Student: What is the target, and where does the binder sit?

Tutor: It is a thioesterase domain-containing protein from Alphaproteobacteria. The binder, an antibody Fv, covers several strands and nearby loops, where hydrophobic side chains lie beside lysines and arginines.

Student: Here is the target sequence: MKLGEFTLPISISFGHCDPAAIVFYPNYFRWFDRCFHTFLAERAGGHKAICAQLGAKGIGLIDVKANFPSPAVEGDEMSLVLSIEKWSDKTLTLGYEGKVGDRVVVSGSEIRGLFIQKDGRMRAGEMAPLRALLDPLP

And here is the starting Fv: VH: QVQLQESGAGLVKPSETLSLTCGVAGGSIGYHSYSWIRQPPGKGLEWIGEIFYDGTSNYNPSLKSRVTISVDTSKSQFSLKLSSVTAADTAVYYCARGDLPNFDVFYLDYWGQGTLVTVSS VL: DIQMTQSPSILSASVGDRVTITCRASQSVSKYLAWYQQKPGKAPTLVIYDASNLQSGVPSRFSGTESGTEFTLTISSLQPDDFATYYCQQVNKAPLTFGQGTKLEIK

Structure prediction before any mutation:
Amino acid sequence: MKLGEFTLPISISFGHCDPAAIVFYPNYFRWFDRCFHTFLAERAGGHKAICAQLGAKGIGLIDVKANFPSPAVEGDEMSLVLSIEKWSDKTLTLGYEGKVGDRVVVSGSEIRGLFIQKDGRMRAGEMAPLRALLDPLP
Amino acid sequence: QVQLQESGAGLVKPSETLSLTCGVAGGSIGYHSYSWIRQPPGKGLEWIGEIFYDGTSNYNPSLKSRVTISVDTSKSQFSLKLSSVTAADTAVYYCARGDLPNFDVFYLDYWGQGTLVTVSS
Amino acid sequence: DIQMTQSPSILSASVGDRVTITCRASQSVSKYLAWYQQKPGKAPTLVIYDASNLQSGVPSRFSGTESGTEFTLTISSLQPDDFATYYCQQVNKAPLTFGQGTKLEIK
């Protein structure tokens, strides 16, 4: 198992596609989010348990980007790979690459924050405790 | 680019409820703060309150009994209701979105154009 | 509640002048202090966040400093576009109070 990397297999169905018979692009962002939450479940007990342990309200999306180099269609089997690209003091940067065979159908990134309540206000928390759960040093 | 636009009735009768909606274009409702601020004509800015994506809200204590802020993430909108209005509630009302420029606390970096609401018989 | 007291209320100045506006908090707000510029009939715009950080697109003649509970906004060489009303706001603790404003007028 490679630390800081996770793969989610996705079977693309008719309902994922738009009238042009290719994947309707918002589904890729839904799959990024599902991939991240599945990764959290596999490594550290899931989003709810992690937030309870860390006293956080959420591990929330600050920014997201995607490119769609080629289309995917009904019947395709996409391998969506999540990689931890960067830890900063208050952010986590995730990379995503989705392939059908050797063909890249989506690439993207997310920046996520750990949102805590302090002094009655929502604010960004430190990433070190989350890093210790998801990407510990050997 | 994120753009905010206030909408709602510009004239409200005393004792009724002032109701405004802020549309957020060029971005989704996400992990941001969403605020209402008002400015009586010729006067300074008064913070009304804020709401976060999870419904957590903070209100100015001077208005707390009369104010409700809500957010609708599916419509990229948030709203203000201020009940039992008087002439003292006549003001330009601004909506604003807070961002995390240093990934620490929210600052109000995107403001709507403002809408005048007059409370008059 | 944290009170924010601005001074002066009105400041008359000429193009090219160096001007300073002061905002004092009634208790510690850490660095969590914003400065806004507002022109007549327009919404406020963020100039400074975290007491001293310039918002993107703001000219470098603007600067902010802090000392304890006292915060300053300085314009090093006043330009015609800078005549406006300025507000500070603390964002450390709700309610997120504004100062009463400083109107910067052409002399």
């Amino acid at each position: 198992m490679k630390l800081g990397e996770f793969t989610l297999p996705i079977s693309i169905s008719f309902g994922h596609c738009d009238p042009a018979a290719i994947v309707f692009y918002p589904n890729y962002f839904r799959w990024f989010d599902r991939c991240f939450h599945t990764f959290l479940a596999e490594r550290a007990g899931g989003h709810k348990a992690i937030c309870a342990q860390l006293g956080a309200k959420g591990i929330g999306l600050i920014d997201v980007k995607a490119n769609f180099p080629s289309p995917a269609v009904e019947g395709d089997e996409m391998s969506l790979v999540l990689s931890i690209e960067k830890w900063s003091d208050k952010t986590l940067t995730l990379g995503y690459e989705g392939k059908v065979g050797d063909r890249v159908v989506v690439s993207g990134s997310e920046i996520r924050g750990l949102f805590i309540q302090k002094d009655g206000r929502m604010r960004a928390g430190e990433m070190a405790p989350l890093r210790a759960l998801l990407d510990p040093l050997p | 680019q994120v753009q905010l636009q206030e909408s709602g009735a510009g004239l409200v009768k005393p004792s009724e409820t002032l109701s405004l909606t802020c549309g957020v274009a060029g971005g989704s409702i996400g992990y941001h703060s969403y605020s209402w601020i008002r400015q009586p004509p010729g006067k300074g800015l008064e913070w009304i309150g804020e709401i976060f994506y999870d419904g957590t809200s903070n209100y100015n204590p001077s208005l707390k009994s009369r104010v409700t802020i809500s957010v609708d993430t599916s419509k990229s909108q948030f709203s203000l209701k201020l009940s039992s209005v008087t002439a003292a509630d006549t003001a330009v009302y601004y909506c604003a979105r807070g961002d995390l420029p240093n990934f620490d606390v929210f600052y109000l970096d995107y403001w709507g154009q403002g809408t005048l609401v007059t409370v008059s018989s | 509640d944290i009170q924010m007291t601005q001074s002066p209320s009105i400041l008359s100045a000429s193009v090219g002048d160096r001007v300073t506006i002061t905002c004092r908090a009634s208790q510690s707000v850490s660095k969590y202090l914003a400065w806004y510029q507002q022109k007549p009939g327009k919404a406020p715009t963020l100039v400074i966040y975290d007491a001293s950080n310039l918002q993107s697109g703001v000219p470098s003649r603007f600067s902010g400093t802090e000392s304890g509970t006292e915060f300053t906004l300085t314009i090093s060489s006043l330009q015609p576009d800078d005549f406006a009303t300025y507000y500070c706001q603390q964002v450390n603790k709700a309610p997120l109070t504004f100062g009463q404003g400083t109107k910067l007028e052409i002399k």

Tutor: Numbering is sequential along each chain. All structures and effects here come from computation, with none measured by experiment.

Student: What does heavy-chain F to A at position 52 do?

Tutor: Predicted binding is reduced. The ring rests against target M122, and alanine probably cannot reach that far, though the mutant has no reliable pose to confirm it.

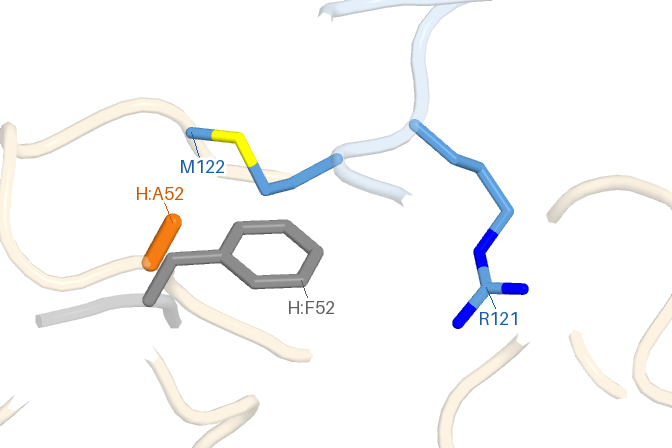
Heavy-chain F to A at position 52 beside target R121 and M122, with the old side chain gray, the new one orange and target residues blue. Throughout, dashed lines are the polar contacts of just the one model drawn; the discussion ignores those that don't recur across predictions.

Student: And light-chain K to D at position 93?

Tutor: Predicted binding is essentially unchanged. Lysine only grazes target D119, and aspartate puts a like charge near it at little apparent cost. The baseline, our best design so far, keeps lysine.

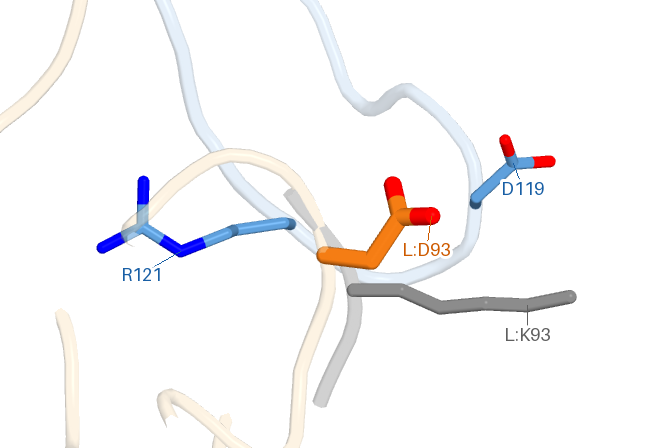
Light-chain K to D at position 93, with target D119 and R121.

Student: What about heavy-chain F to V at position 103?

Tutor: It scores about level with the baseline and is not adopted. Phenylalanine lies against target I62 and T91, whereas valine just brushes A124, so that packing seems dispensable.

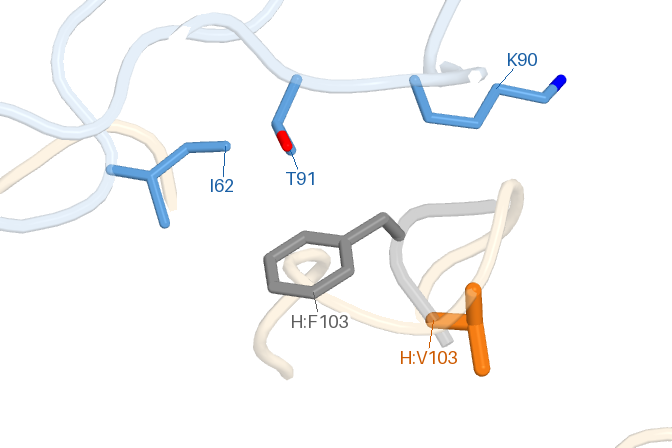
Heavy-chain F to V at position 103, with target I62, K90 and T91.

Student: Suppose the heavy chain takes Y to L at position 53 and L to R at position 100.

Tutor: That mutant scores far below the baseline. Heavy-chain Y53 skims target K57 and G58, while L100 sits against target F115. Arginine may suit that hydrophobic spot poorly, but the new pose is uncertain and neither substitution is tested alone.

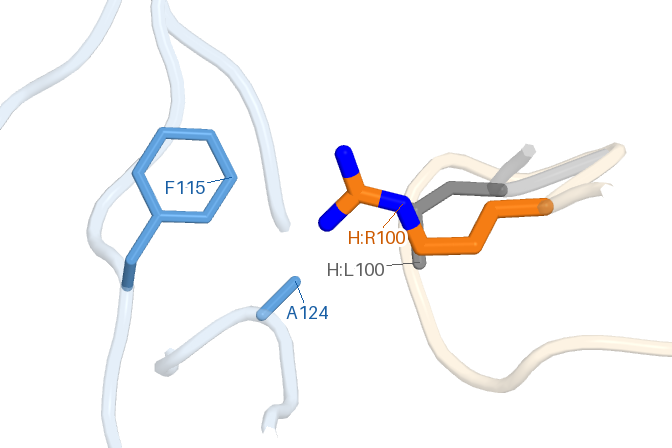
Heavy-chain L to R at position 100, with target F115 and A124.

Student: How does light-chain L to R at position 96 fare?

Tutor: Predicted binding is greatly reduced. Leucine packs against target R121. The mutant cannot be placed with confidence, but repulsion between neighbouring arginines is a plausible cause.

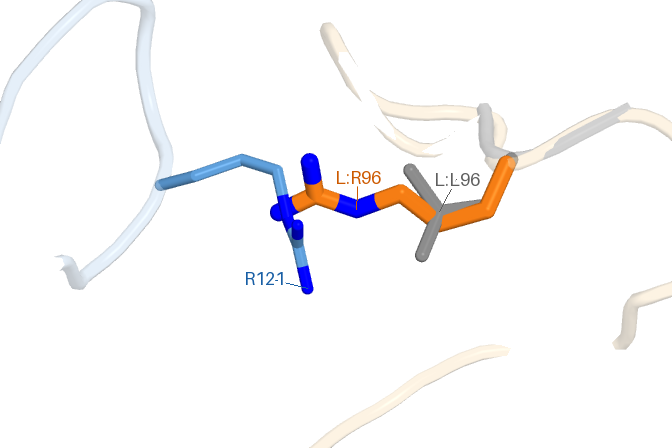
Light-chain L to R at position 96, laid onto the earlier design's pose beside target R121.

Student: What of heavy-chain F to L at both positions 103 and 106?

Tutor: Together they score below the baseline. Heavy-chain F103 meets target I62 and T91, and F106 meets target F115 and M122; where the leucines settle is unclear. Since position 103 tolerates valine, losing the ring at 106 is the likelier cause, although it is not isolated.

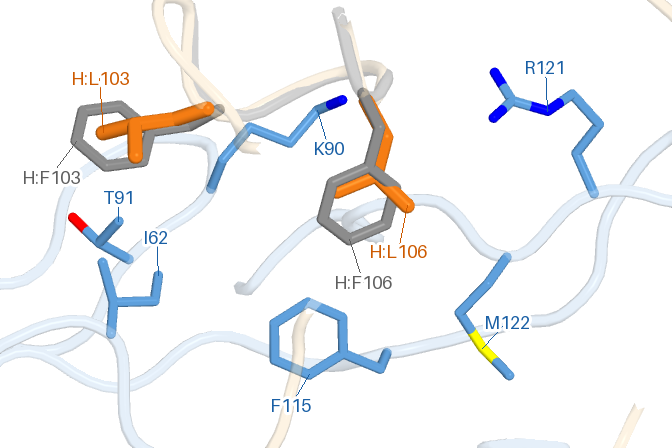
Heavy-chain F to L at positions 103 and 106, with target I62, T91, F115 and M122.

Student: And heavy-chain Y to S at position 31?

Tutor: Predicted binding is greatly improved, and this mutant becomes the baseline. Tyrosine leans on target G60 and F115. Serine keeps the F115 contact and hydrogen-bonds to the backbone of target L61 through both its own backbone and its side chain. Heavy-chain Y53 also comes to rest on F115. The smaller residue probably lets the loop approach closely enough to pair with the strand.

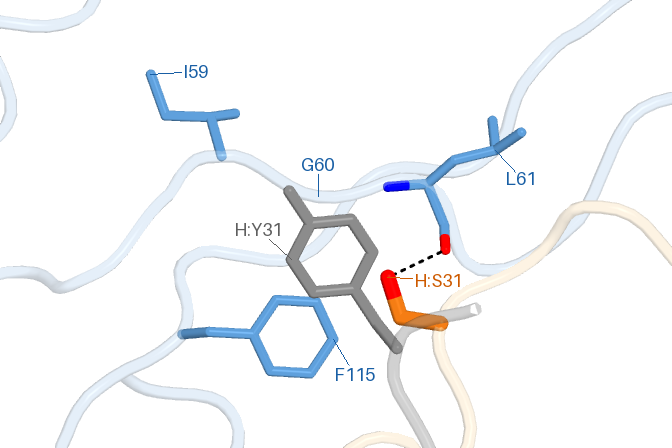
Heavy-chain Y to S at position 31, with target G60, L61 and F115.

Student: What happens with heavy-chain L to N at position 108 plus light-chain K to S at position 93?

Tutor: The pair scores above the baseline, and both are carried forward. Serine nestles against target D119, where lysine only brushes D119 and R121. Heavy-chain position 108 makes no lasting target contact with either residue. The serine may fit more snugly, but the credit cannot be divided.

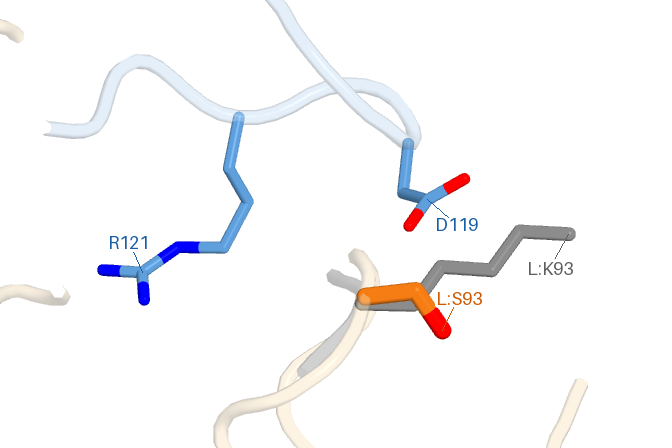
Light-chain K to S at position 93, with target D119 and R121.

Student: How about heavy-chain T to D at position 56?

Tutor: Predicted binding is about the same, so threonine stays. Faint contacts with target Q117 and M122 give way to a salt bridge with K57. The cost of stripping water from the charges may cancel their attraction.

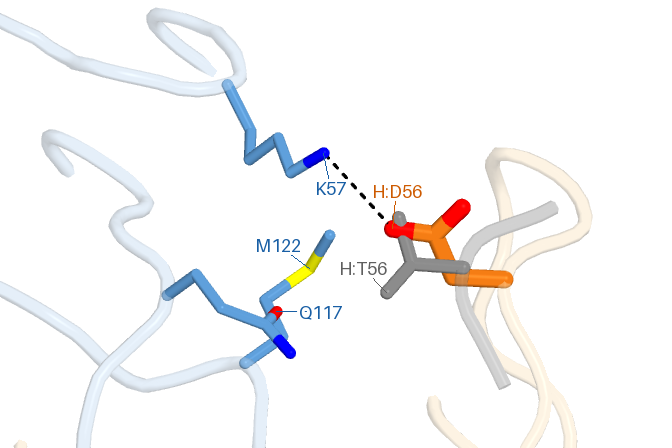
Heavy-chain T to D at position 56, with target K57, Q117 and M122.

Student: And light-chain Y to W at position 32?

Tutor: This scores below the baseline. Both rings lie against target R123, but only tyrosine hydrogen-bonds to it, which suggests that its hydroxyl matters more than extra aromatic surface.

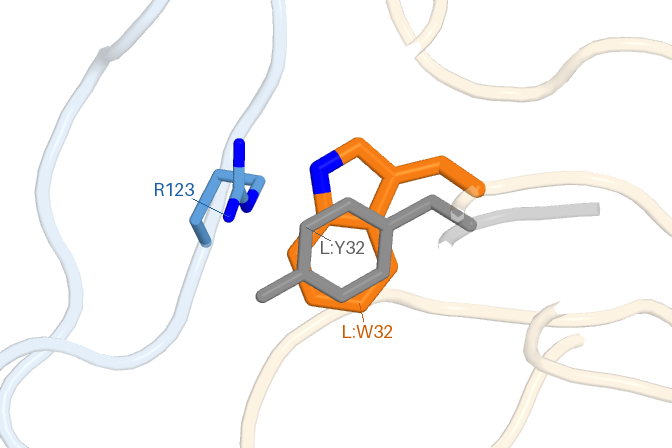
Light-chain Y to W at position 32, with target R123.

Student: What does heavy-chain S to I at position 33 do?

Tutor: Predicted binding is improved, and isoleucine joins the baseline. Serine has no stable target contact, and isoleucine only grazes target M122, so the effect may be indirect. Heavy-chain F52 gains packing with target F115, heavy-chain T56 settles on M122, and heavy-chain N58 hydrogen-bonds to Q117. These gains apparently outweigh the contacts that heavy-chain I29 and Y53 lose with target V64 and F115, respectively.

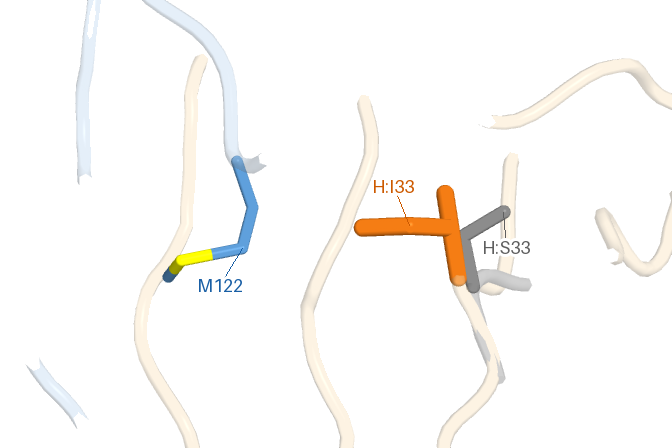
Heavy-chain S to I at position 33, with target M122.

Student: What about heavy-chain N to D at position 102?

Tutor: Predicted binding is sharply reduced. Neither residue touches the target consistently, so direct contacts do not explain it. Elsewhere, light-chain N92 gains hydrogen bonds to target R123, while heavy-chain I29 loses its packing on target L61. Heavy-chain N58 also loses its bond to target Q117 and its packing on G120.

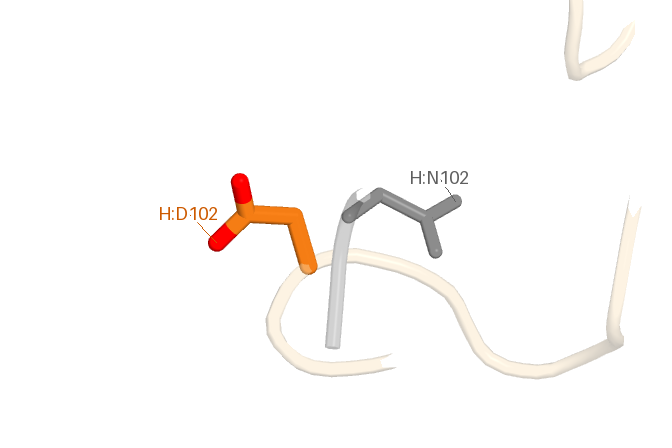
Heavy-chain N to D at position 102, with no target residue near enough to draw.

Student: And heavy-chain V to Y at position 105?

Tutor: It scores far below the baseline. Valine rests on target R123; tyrosine keeps that contact, hydrogen-bonds to R123 and reaches R121. However, heavy-chain E50 stops packing against R121, and heavy-chain N58 again loses its Q117 bond and G120 packing. The bulky ring may gain its contacts by displacing its neighbours.

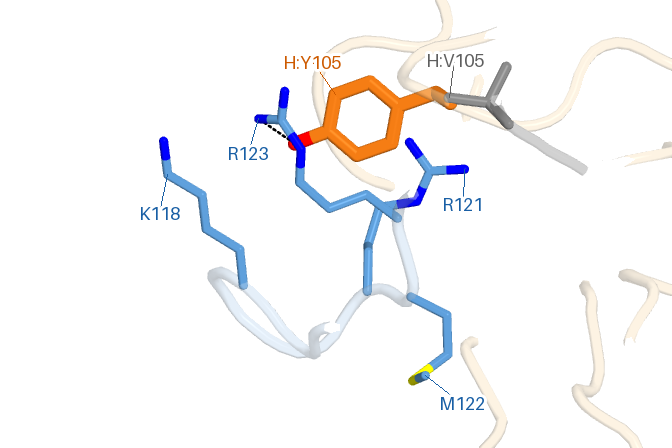
Heavy-chain V to Y at position 105, with target R121, M122 and R123.

Student: What if the heavy chain has L to D at position 100 and D to E at position 104?

Tutor: The reduction in predicted binding is large. Leucine covers target I62 and F115, whereas aspartate merely skims A124. At position 104, glutamate keeps the backbone bond to target A124 but loses the salt bridges to K90 and R123. Light-chain Y32 loses its bond to R123 and heavy-chain E50 its packing on R121, though light-chain N92 gains a backbone bond to R123. Lost hydrophobic packing, lost charge pairing or both could be responsible.

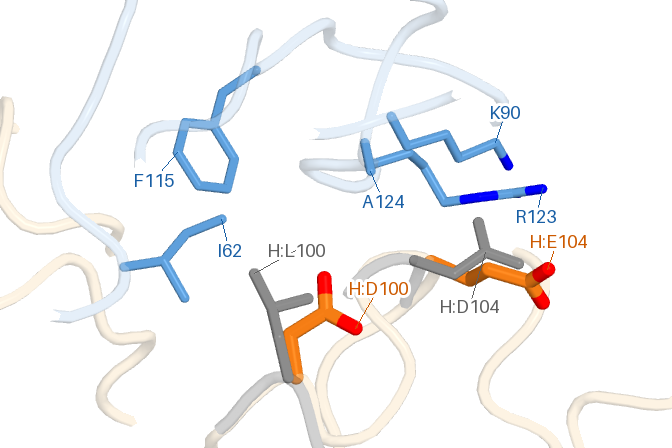
Heavy-chain L to D at position 100 and D to E at position 104, with target I62, K90, F115, R123 and A124.

Student: Which design is best overall?

Tutor: The one with heavy-chain Y to S at position 31, S to I at position 33 and L to N at position 108, plus light-chain K to S at position 93. It scores far above the start, and its interface is predicted with confidence.

Its sequence is: VH: QVQLQESGAGLVKPSETLSLTCGVAGGSIGSHIYSWIRQPPGKGLEWIGEIFYDGTSNYNPSLKSRVTISVDTSKSQFSLKLSSVTAADTAVYYCARGDLPNFDVFYNDYWGQGTLVTVSS VL: DIQMTQSPSILSASVGDRVTITCRASQSVSKYLAWYQQKPGKAPTLVIYDASNLQSGVPSRFSGTESGTEFTLTISSLQPDDFATYYCQQVNSAPLTFGQGTKLEIK

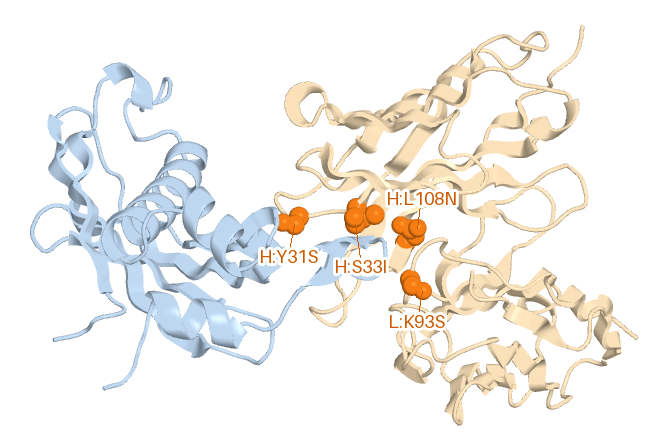
The whole final complex, with the target pale blue, the binder pale orange and side chains that differ from the start as orange spheres.

Student: So what does this target want from a binder?

Tutor: The predictions favor a small serine at heavy-chain position 31, pairing with the backbone of target L61, and hydrophobic heavy-chain F52, L100 and F106 over target I62, F115 and M122, with heavy-chain I33 alongside. Around the basic residues they favor heavy-chain E50 and light-chain L96 at target R121, heavy-chain D104 bridging target K90 and R123, and light-chain Y32 and compact heavy-chain V105 against R123.

They disfavor arginine at light-chain position 96, tryptophan at light-chain position 32, and, in the heavy chain, alanine at 52, aspartate at 102, tyrosine at 105 and probably charge at 100. An added salt bridge or hydrogen bond is no guarantee of improved predicted binding, so judge each substitution by what happens to its neighbours too.